Engineer: The target is a bacterial HicB-like antitoxin domain-containing protein: MSVAYYIVLNHEDPGFETFVNGKAIAHALEDLDALCEQEGLPKLESFLGQSLEELAELLDEEIDIPEDEDPGPQWFEPTEGLALVDALIAALQKQPGVLNAAEFPTTEDVLEDLTEYKSVLTAAEKIGAKWHLSLDL
The starting nanobody is: QVQLQESGGGLVQAGGSLRLSCTTSGFTGSILTLSWFRQAPGEEREFVGRIYVPRNAARYADSVKGRFTISRDNAKNTFYLQMNSLKTEDTAVYYCAAFDISRLAEYWGQGTQVTVSS

Predicted starting complex, target first:
């Protein structure tokens, strides 16, 4: 299985491409979380906004989650995401050796994913959309 | 290396409280769920509760809802199961289990015995 973090908007037809790869970020997650802690930044997972029903379904769980006990999707402003993405790009450019992977993901792979995030979030801000990260397994 | 270690089990009187701990290592930012299960002798393993870590939200089996609470302390890499208003039916070995996103695998602790006497 290949893990990816992708972007979901609260706008079904935003008028621009919303696809992001998200695999390099997912594979580098432990290193990125350590970098976030070092830099005093929120972790990428803090933007995960899938409902509990969606997370349970993703994990093929047997537990029913009553609608009144599921807070539903959590939405964020693009500016919150852009702040983190810009900070991570800057930190990785300053410390390109912080990633521990032998082959994948390289710093360049992670920067490419972050640049895709930045493009989508910038466009989302222009149309007043909100967003969250979603986990794909 | 991913490891889970339960602690805090013991003997407690009915109506009492107990807090179990699940200390994790090798799971920095990669845990999707942390779950508690229990198994009494001769019985099948029973779901107790699960926290969905990225959402910081937990769900519980009906048999323990309102009495048990899952929490975490990130500074100590530890999850807790607070058990209140304990009943003799809660007597079991309690296990924690965690799903590691990066390794796409579920890991289990060795279990800790809880005995509730009347």
């Amino acid at each position: 299985m290949s893990v990816a973090y992708y972007i979901v908007l609260n706008h079904e037809d935003p008028g621009f491409e919303t696809f992001v790869n998200g695999k390099a970020i997912a594979h580098a997650l432990e290193d990125l979380d350590a970098l976030c802690e070092q830099e005093g930044l929120p972790k990428l997972e803090s933007f995960l906004g899938q409902s509990l029903e969606e997370l349970a379904e993703l994990l093929d769980e047997e537990i029913d989650i009553p609608e009144d006990e599921d807070p539903g999707p959590q939405w964020f402003e693009p500016t919150e995401g852009l702040a983190l993405v810009d900070a991570l790009i800057a930190a990785l450019q300053k410390q390109p050796g912080v990633l521990n992977a032998a082959e994948f993901p390289t710093t360049e792979d992670v920067l490419e994913d972050l640049t895709e995030y930045k493009s989508v979030l910038t466009a989302a801000e222009k149309i007043g959309a909100k967003w969250h990260l979603s986990l794909d397994l | 290396q991913v490891q889970l270690q339960e602690s805090g089990g013991g003997l407690v009187q009915a109506g009492g409280s107990l807090r179990l701990s699940c200390t994790t290592s090798g799971f920095t930012g990669s845990i999707l769920t942390l779950s508690w299960f229990r198994q009494a002798p001769g019985e099948e393993r029973e779901f107790v509760g699960r926290i969905y870590v990225p959402r910081n939200a937990a769900r519980y089996a009906d048999s323990v809802k309102g009495r048990f609470t899952i929490s975490r302390d990130n500074a100590k890499n530890t999850f807790y199961l607070q058990m209140n208003s304990l009943k003799t039916e809660d007597t079991a070995v309690y296990y924690c289990a965690a799903f590691d996103i990066s390794r796409l695998a579920e890991y289990w602790g060795q279990g800790t015995q809880v005995t509730v006497s009347s």

Analyst: All effects on binding are predictions, drawn from computed structures rather than measurements.

Engineer: Numbering each chain sequentially, what does Arg50→Asn/Arg55→Asn/Ala57→Met/Ile101→Tyr do in the binder's CDR2 and CDR3 loops?

Analyst: Predicted affinity falls sharply. In the starting design, Arg50 forms a salt bridge with target Glu61 and Arg55 hydrogen-bonds to the target's backbone, while Ala57 and Ile101 rest on target Leu52 and Leu135, respectively. This candidate cannot be placed reliably, and no single swap can be blamed.

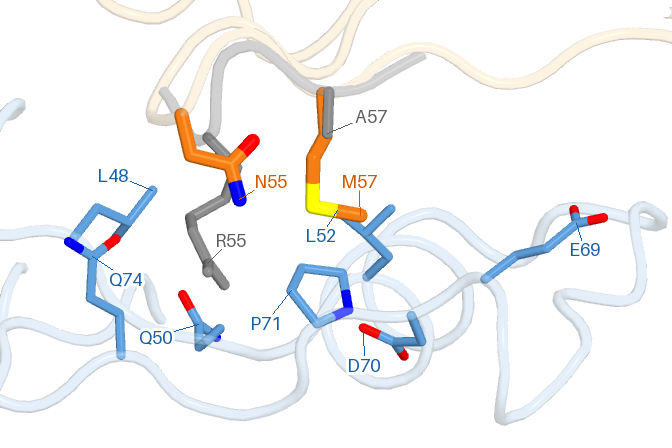
Arg55→Asn/Ala57→Met is laid onto the earlier pose near target Gln50, Leu52 and Pro71, with old side chains gray, new ones orange and target residues blue. Throughout, dashed lines are the polar contacts of just the one model drawn; a bond that most other predictions lack is treated as absent in the text.

Engineer: What about Phe27→Gly in CDR1?

Analyst: Predicted affinity is essentially unchanged. The phenylalanine has no lasting contact to lose, and glycine only grazes target Glu30. The starting design remains the current lead.

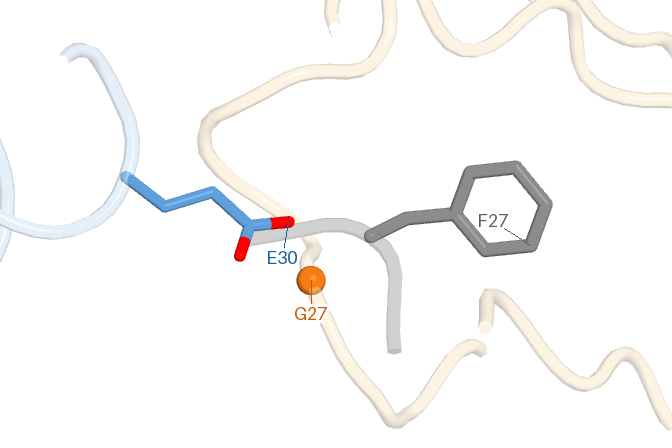
Phe27→Gly is shown with target Glu30.

Engineer: And Arg55→Asn alone?

Analyst: That is expected to reduce affinity. Arginine hydrogen-bonds to the backbone of target Gly49, Gln50 and Gly72, and lies against target Leu52 and Gln74. Asparagine keeps only the Gln50 bond, probably because it is too short to span both target loops. Binder Ala57 and Arg59 also lose their packing.

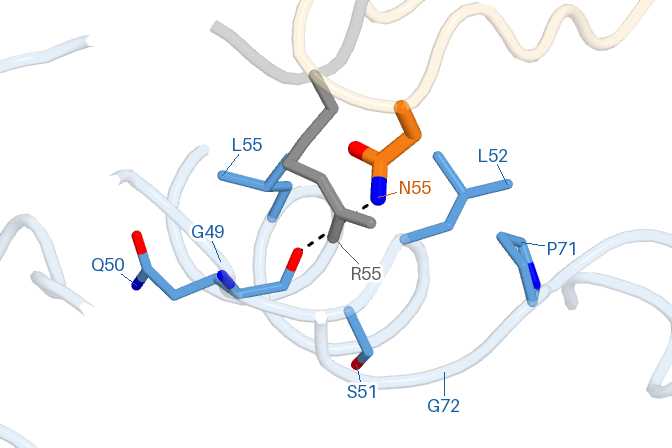
Arg55→Asn appears among target Gly49, Gln50, Leu52 and Gly72.

Engineer: How does Thr28→His/Thr33→Tyr/Pro54→Met/Ala57→Met fare, across CDR1 and CDR2?

Analyst: It is predicted to impair binding. His28 only skims the target, while Tyr33, Met54 and Met57 add packing on target Leu59, Leu55 and Pro71, respectively. However, target Glu61 loses its hydrogen bond from binder Tyr52 and its packing with binder Arg50. The added bulk may unsettle CDR2's polar contacts.

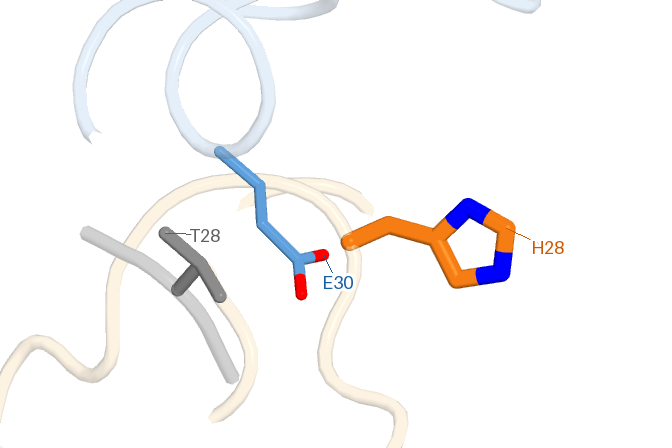
Thr28→His is shown near target Glu30, with the old binder laid onto the new pose.

Engineer: What happens with Gly29→Ser/Ser30→Gly/Ala57→Ile/Ser102→Thr, spanning all three CDRs?

Analyst: Predicted affinity holds about level. Ser29 gains a hydrogen bond to target Asp33, Ile57 reaches target Pro71, and Thr102 leans on target Glu30, while position 30 still has no steady partner. These contacts don't explain the lack of gain.

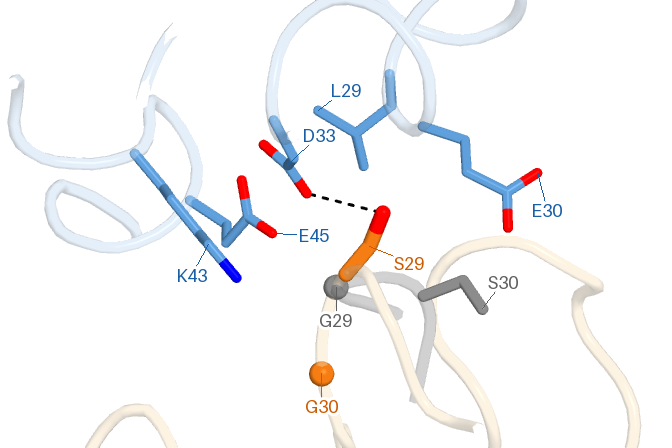
Gly29→Ser/Ser30→Gly is drawn with target Leu29, Asp33 and Glu45.

Engineer: And Ser102→Thr by itself, in CDR3?

Analyst: By the model, it is about as likely to bind as the current lead. Threonine's extra methyl turns a glancing contact with target Glu30 into packing, which apparently counts for little against a charged residue.

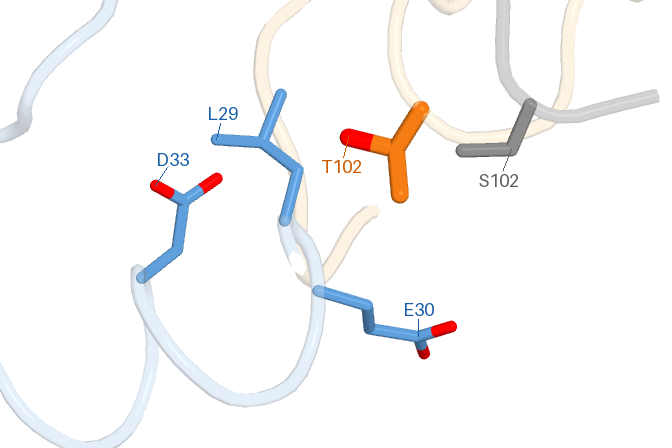
Ser102→Thr sits near target Leu29, Glu30 and Asp33.

Engineer: What does Arg55→Ser do in CDR2?

Analyst: Predicted affinity is far lower. No dependable pose emerges, but serine presumably cannot reach the target backbone groups that arginine ties together. It is shorter than asparagine and fares worse, which suggests reach matters here.

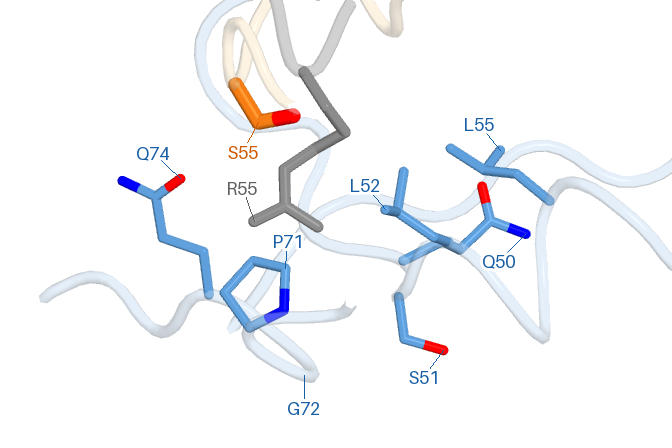
Arg55→Ser is shown with target Gln50, Leu52, Gly72 and Gln74.

Engineer: How about Tyr52→Ile/Phe99→Tyr/Arg103→His/Leu104→Trp, in CDR2 and CDR3?

Analyst: This candidate is much less likely to bind, by the model. It removes the tyrosine that packs against target Leu52 and Leu55 and hydrogen-bonds to target Glu61, along with the arginine paired with target Glu30. It also enlarges side chains that meet target Leu59, Met1 and Val3. The new pose is too uncertain to show which change matters most.

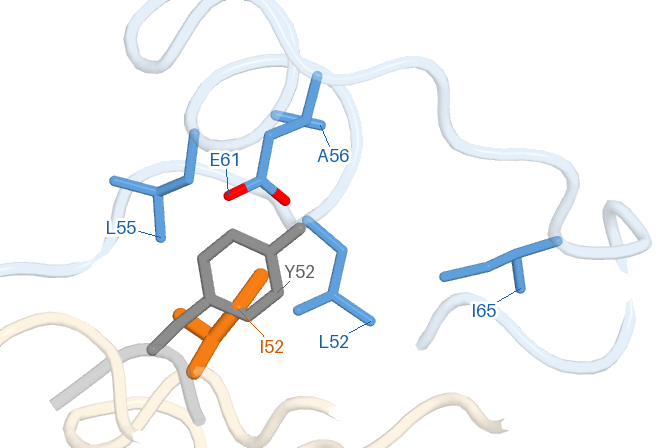
Tyr52→Ile appears beside target Leu52, Leu55 and Glu61.

Engineer: What about Arg50→Gln in CDR2?

Analyst: Predicted affinity falls. The salt bridge to target Glu61 gives way to a faint contact, and new packing between binder Thr28 and target Glu30 does not compensate. The glutamate seems to favor a long, positive partner over a neutral amide.

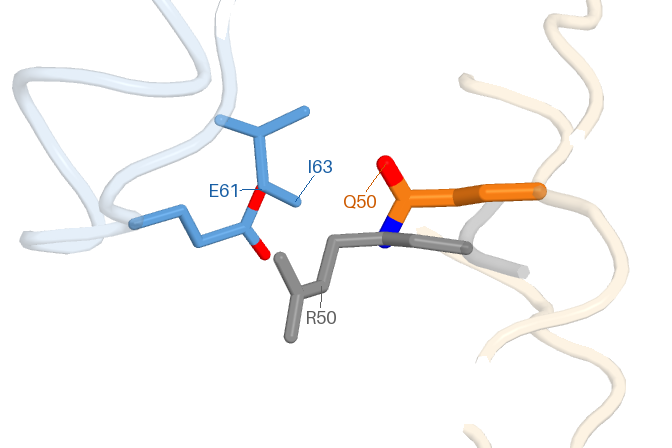
Arg50→Gln is drawn with target Glu61 and Ile63.

Engineer: And Arg59→Ile, also in CDR2?

Analyst: Predicted affinity rises, making this the current lead. Both side chains lie against target Ile65, so the partner is unchanged. A branched hydrocarbon plausibly suits that nonpolar neighbor better than a flexible, charged arginine.

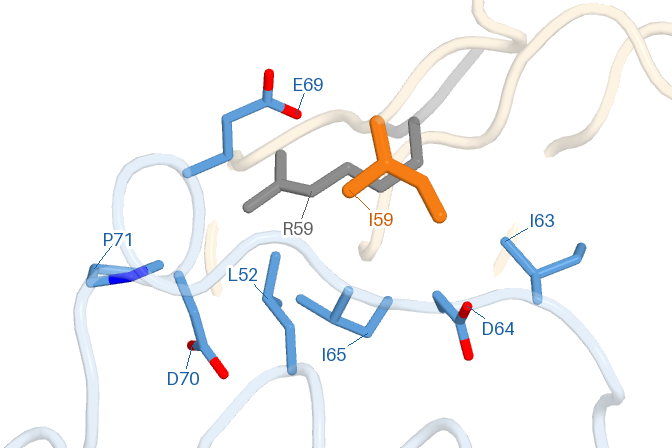
Arg59→Ile sits near target Leu52, Ile63 and Ile65.

Engineer: From there, what does Arg50→Lys/Arg55→Gly/Ile59→Arg/Phe99→Gly do?

Analyst: It is expected to reduce affinity greatly. Lysine keeps the charge that pairs with target Glu61, but the glycines remove Arg55's hydrogen bonds and Phe99's packing on target Leu59, and the Ile59 swap is undone. With no trustworthy pose, those costs are inferred from the old contacts.

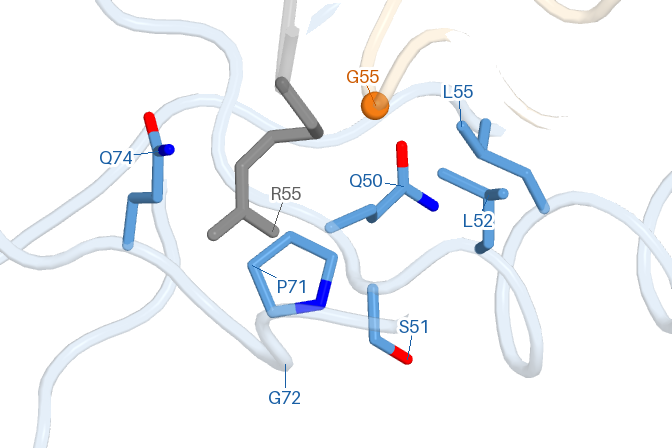
Arg55→Gly is shown among target Gln50, Leu52 and Gly72.

Engineer: How does Phe27→Gly fare with Ile59 in place?

Analyst: Here it is predicted to improve binding, and it joins the current lead. Neither residue holds a steady target contact, so the contacts don't explain why a previously neutral swap now helps.

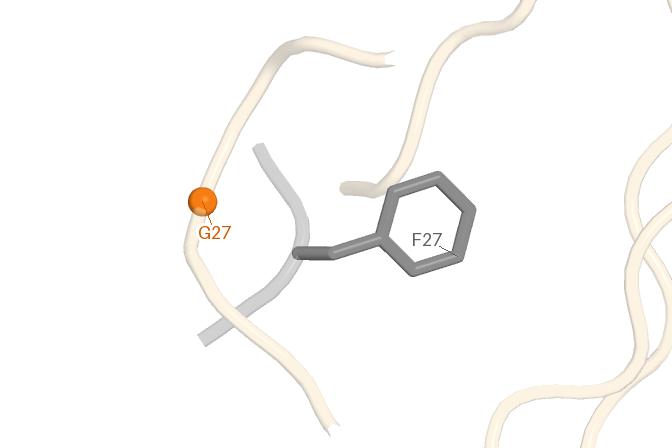
Phe27→Gly is shown with the old binder laid onto the new pose and no target residue close enough to draw.

Engineer: What about Thr28→Lys/Tyr52→Leu/Arg55→Asn/Ala57→Glu, in CDR1 and CDR2?

Analyst: Predicted affinity falls steeply, and the binding position becomes uncertain. Thr28 has little contact to lose, but leucine cannot make Tyr52's hydrogen bond, and Arg55→Asn is already unfavorable alone. Glu57 may add a penalty by bringing charge to where alanine meets nonpolar target Leu52 and Pro71.

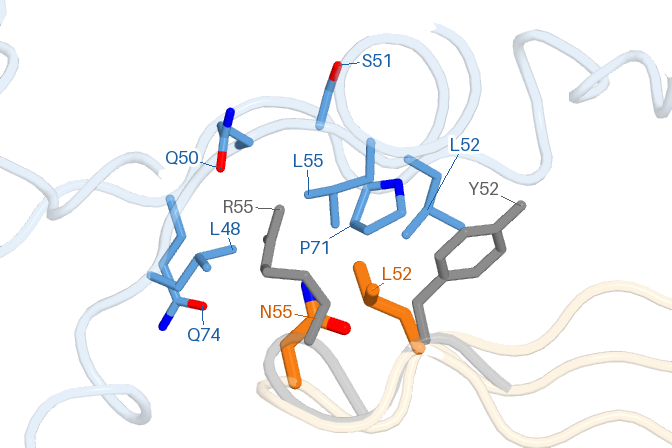
Tyr52→Leu/Arg55→Asn is laid onto the earlier pose near target Gln50, Leu52 and Leu55.

Engineer: And Gly29→Ser/Ser30→Asn/Asp100→Gln/Leu104→Ile, in CDR1 and CDR3?

Analyst: That is expected to enhance affinity, and it becomes the current lead. Ser29 and the backbone of Asn30 now hydrogen-bond to target Asp33, and Asn30 packs against target Leu29. Gln100 removes a negative charge near target Glu30, probably easing repulsion. Ile104 settles on target Met1, Ser2 and Val3, whereas leucine makes only light contact in the preceding lead. The credit belongs to the swaps as a group.

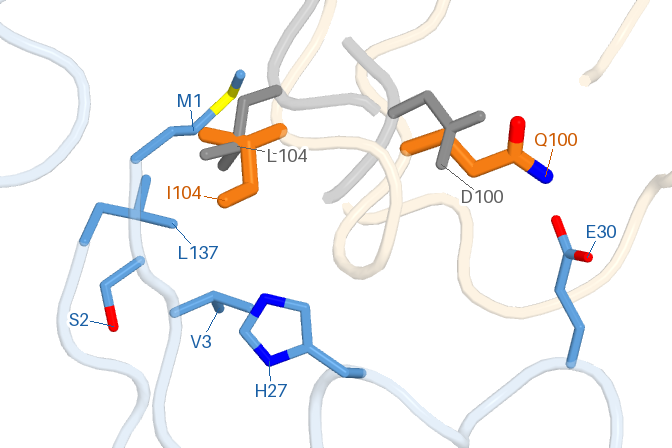
Asp100→Gln/Leu104→Ile appears with target Met1, Ser2, Val3 and Glu30.

Engineer: What does Ile104→Thr do in CDR3?

Analyst: Predicted affinity stays about the same, so the current lead keeps isoleucine. The smaller, more polar threonine only brushes target Val3 and Leu137, suggesting that close packing on the target's N-terminus contributes little.

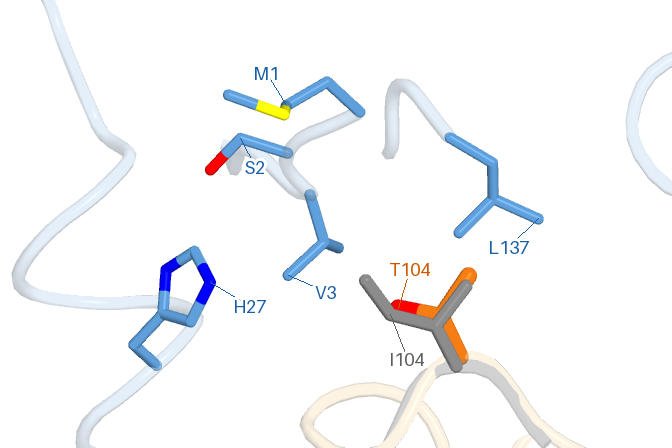
Ile104→Thr is drawn near target Met1, Val3 and Leu137.

Engineer: Which design comes out best overall?

Analyst: The one carrying Phe27→Gly/Gly29→Ser/Ser30→Asn/Arg59→Ile/Asp100→Gln/Leu104→Ile, whose predicted affinity is far higher than the starting design's: QVQLQESGGGLVQAGGSLRLSCTTSGGTSNILTLSWFRQAPGEEREFVGRIYVPRNAAIYADSVKGRFTISRDNAKNTFYLQMNSLKTEDTAVYYCAAFQISRIAEYWGQGTQVTVSS

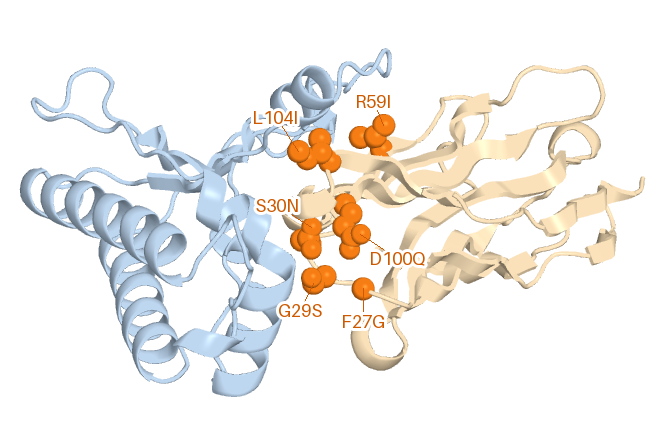
The final complex has the target in pale blue and the binder in pale orange, with changed side chains as orange spheres.

Engineer: So what does this target want from a binder?

Analyst: The predictions favor a CDR2 with two arginines: Arg50 to pair with target Glu61, and Arg55 to reach the backbone of two target loops. They also prefer nonpolar Ile59 against target Ile65 and, alongside that swap, Gly27. Polar Ser29 and Asn30 facing target Asp33, with neutral Gln100 near target Glu30, are favored as part of a group.

The modelled interface also rests on aromatic Tyr52 and Phe99 and aliphatic Leu32 and Ile101 against target leucines, and on Arg103 pairing with target Glu30, though no single swap tests these. Binder positions 102 and 104 tolerate threonine. The predictions argue against shortening or neutralizing Arg50 or Arg55, and against adding bulk at the expense of the contacts with target Glu61.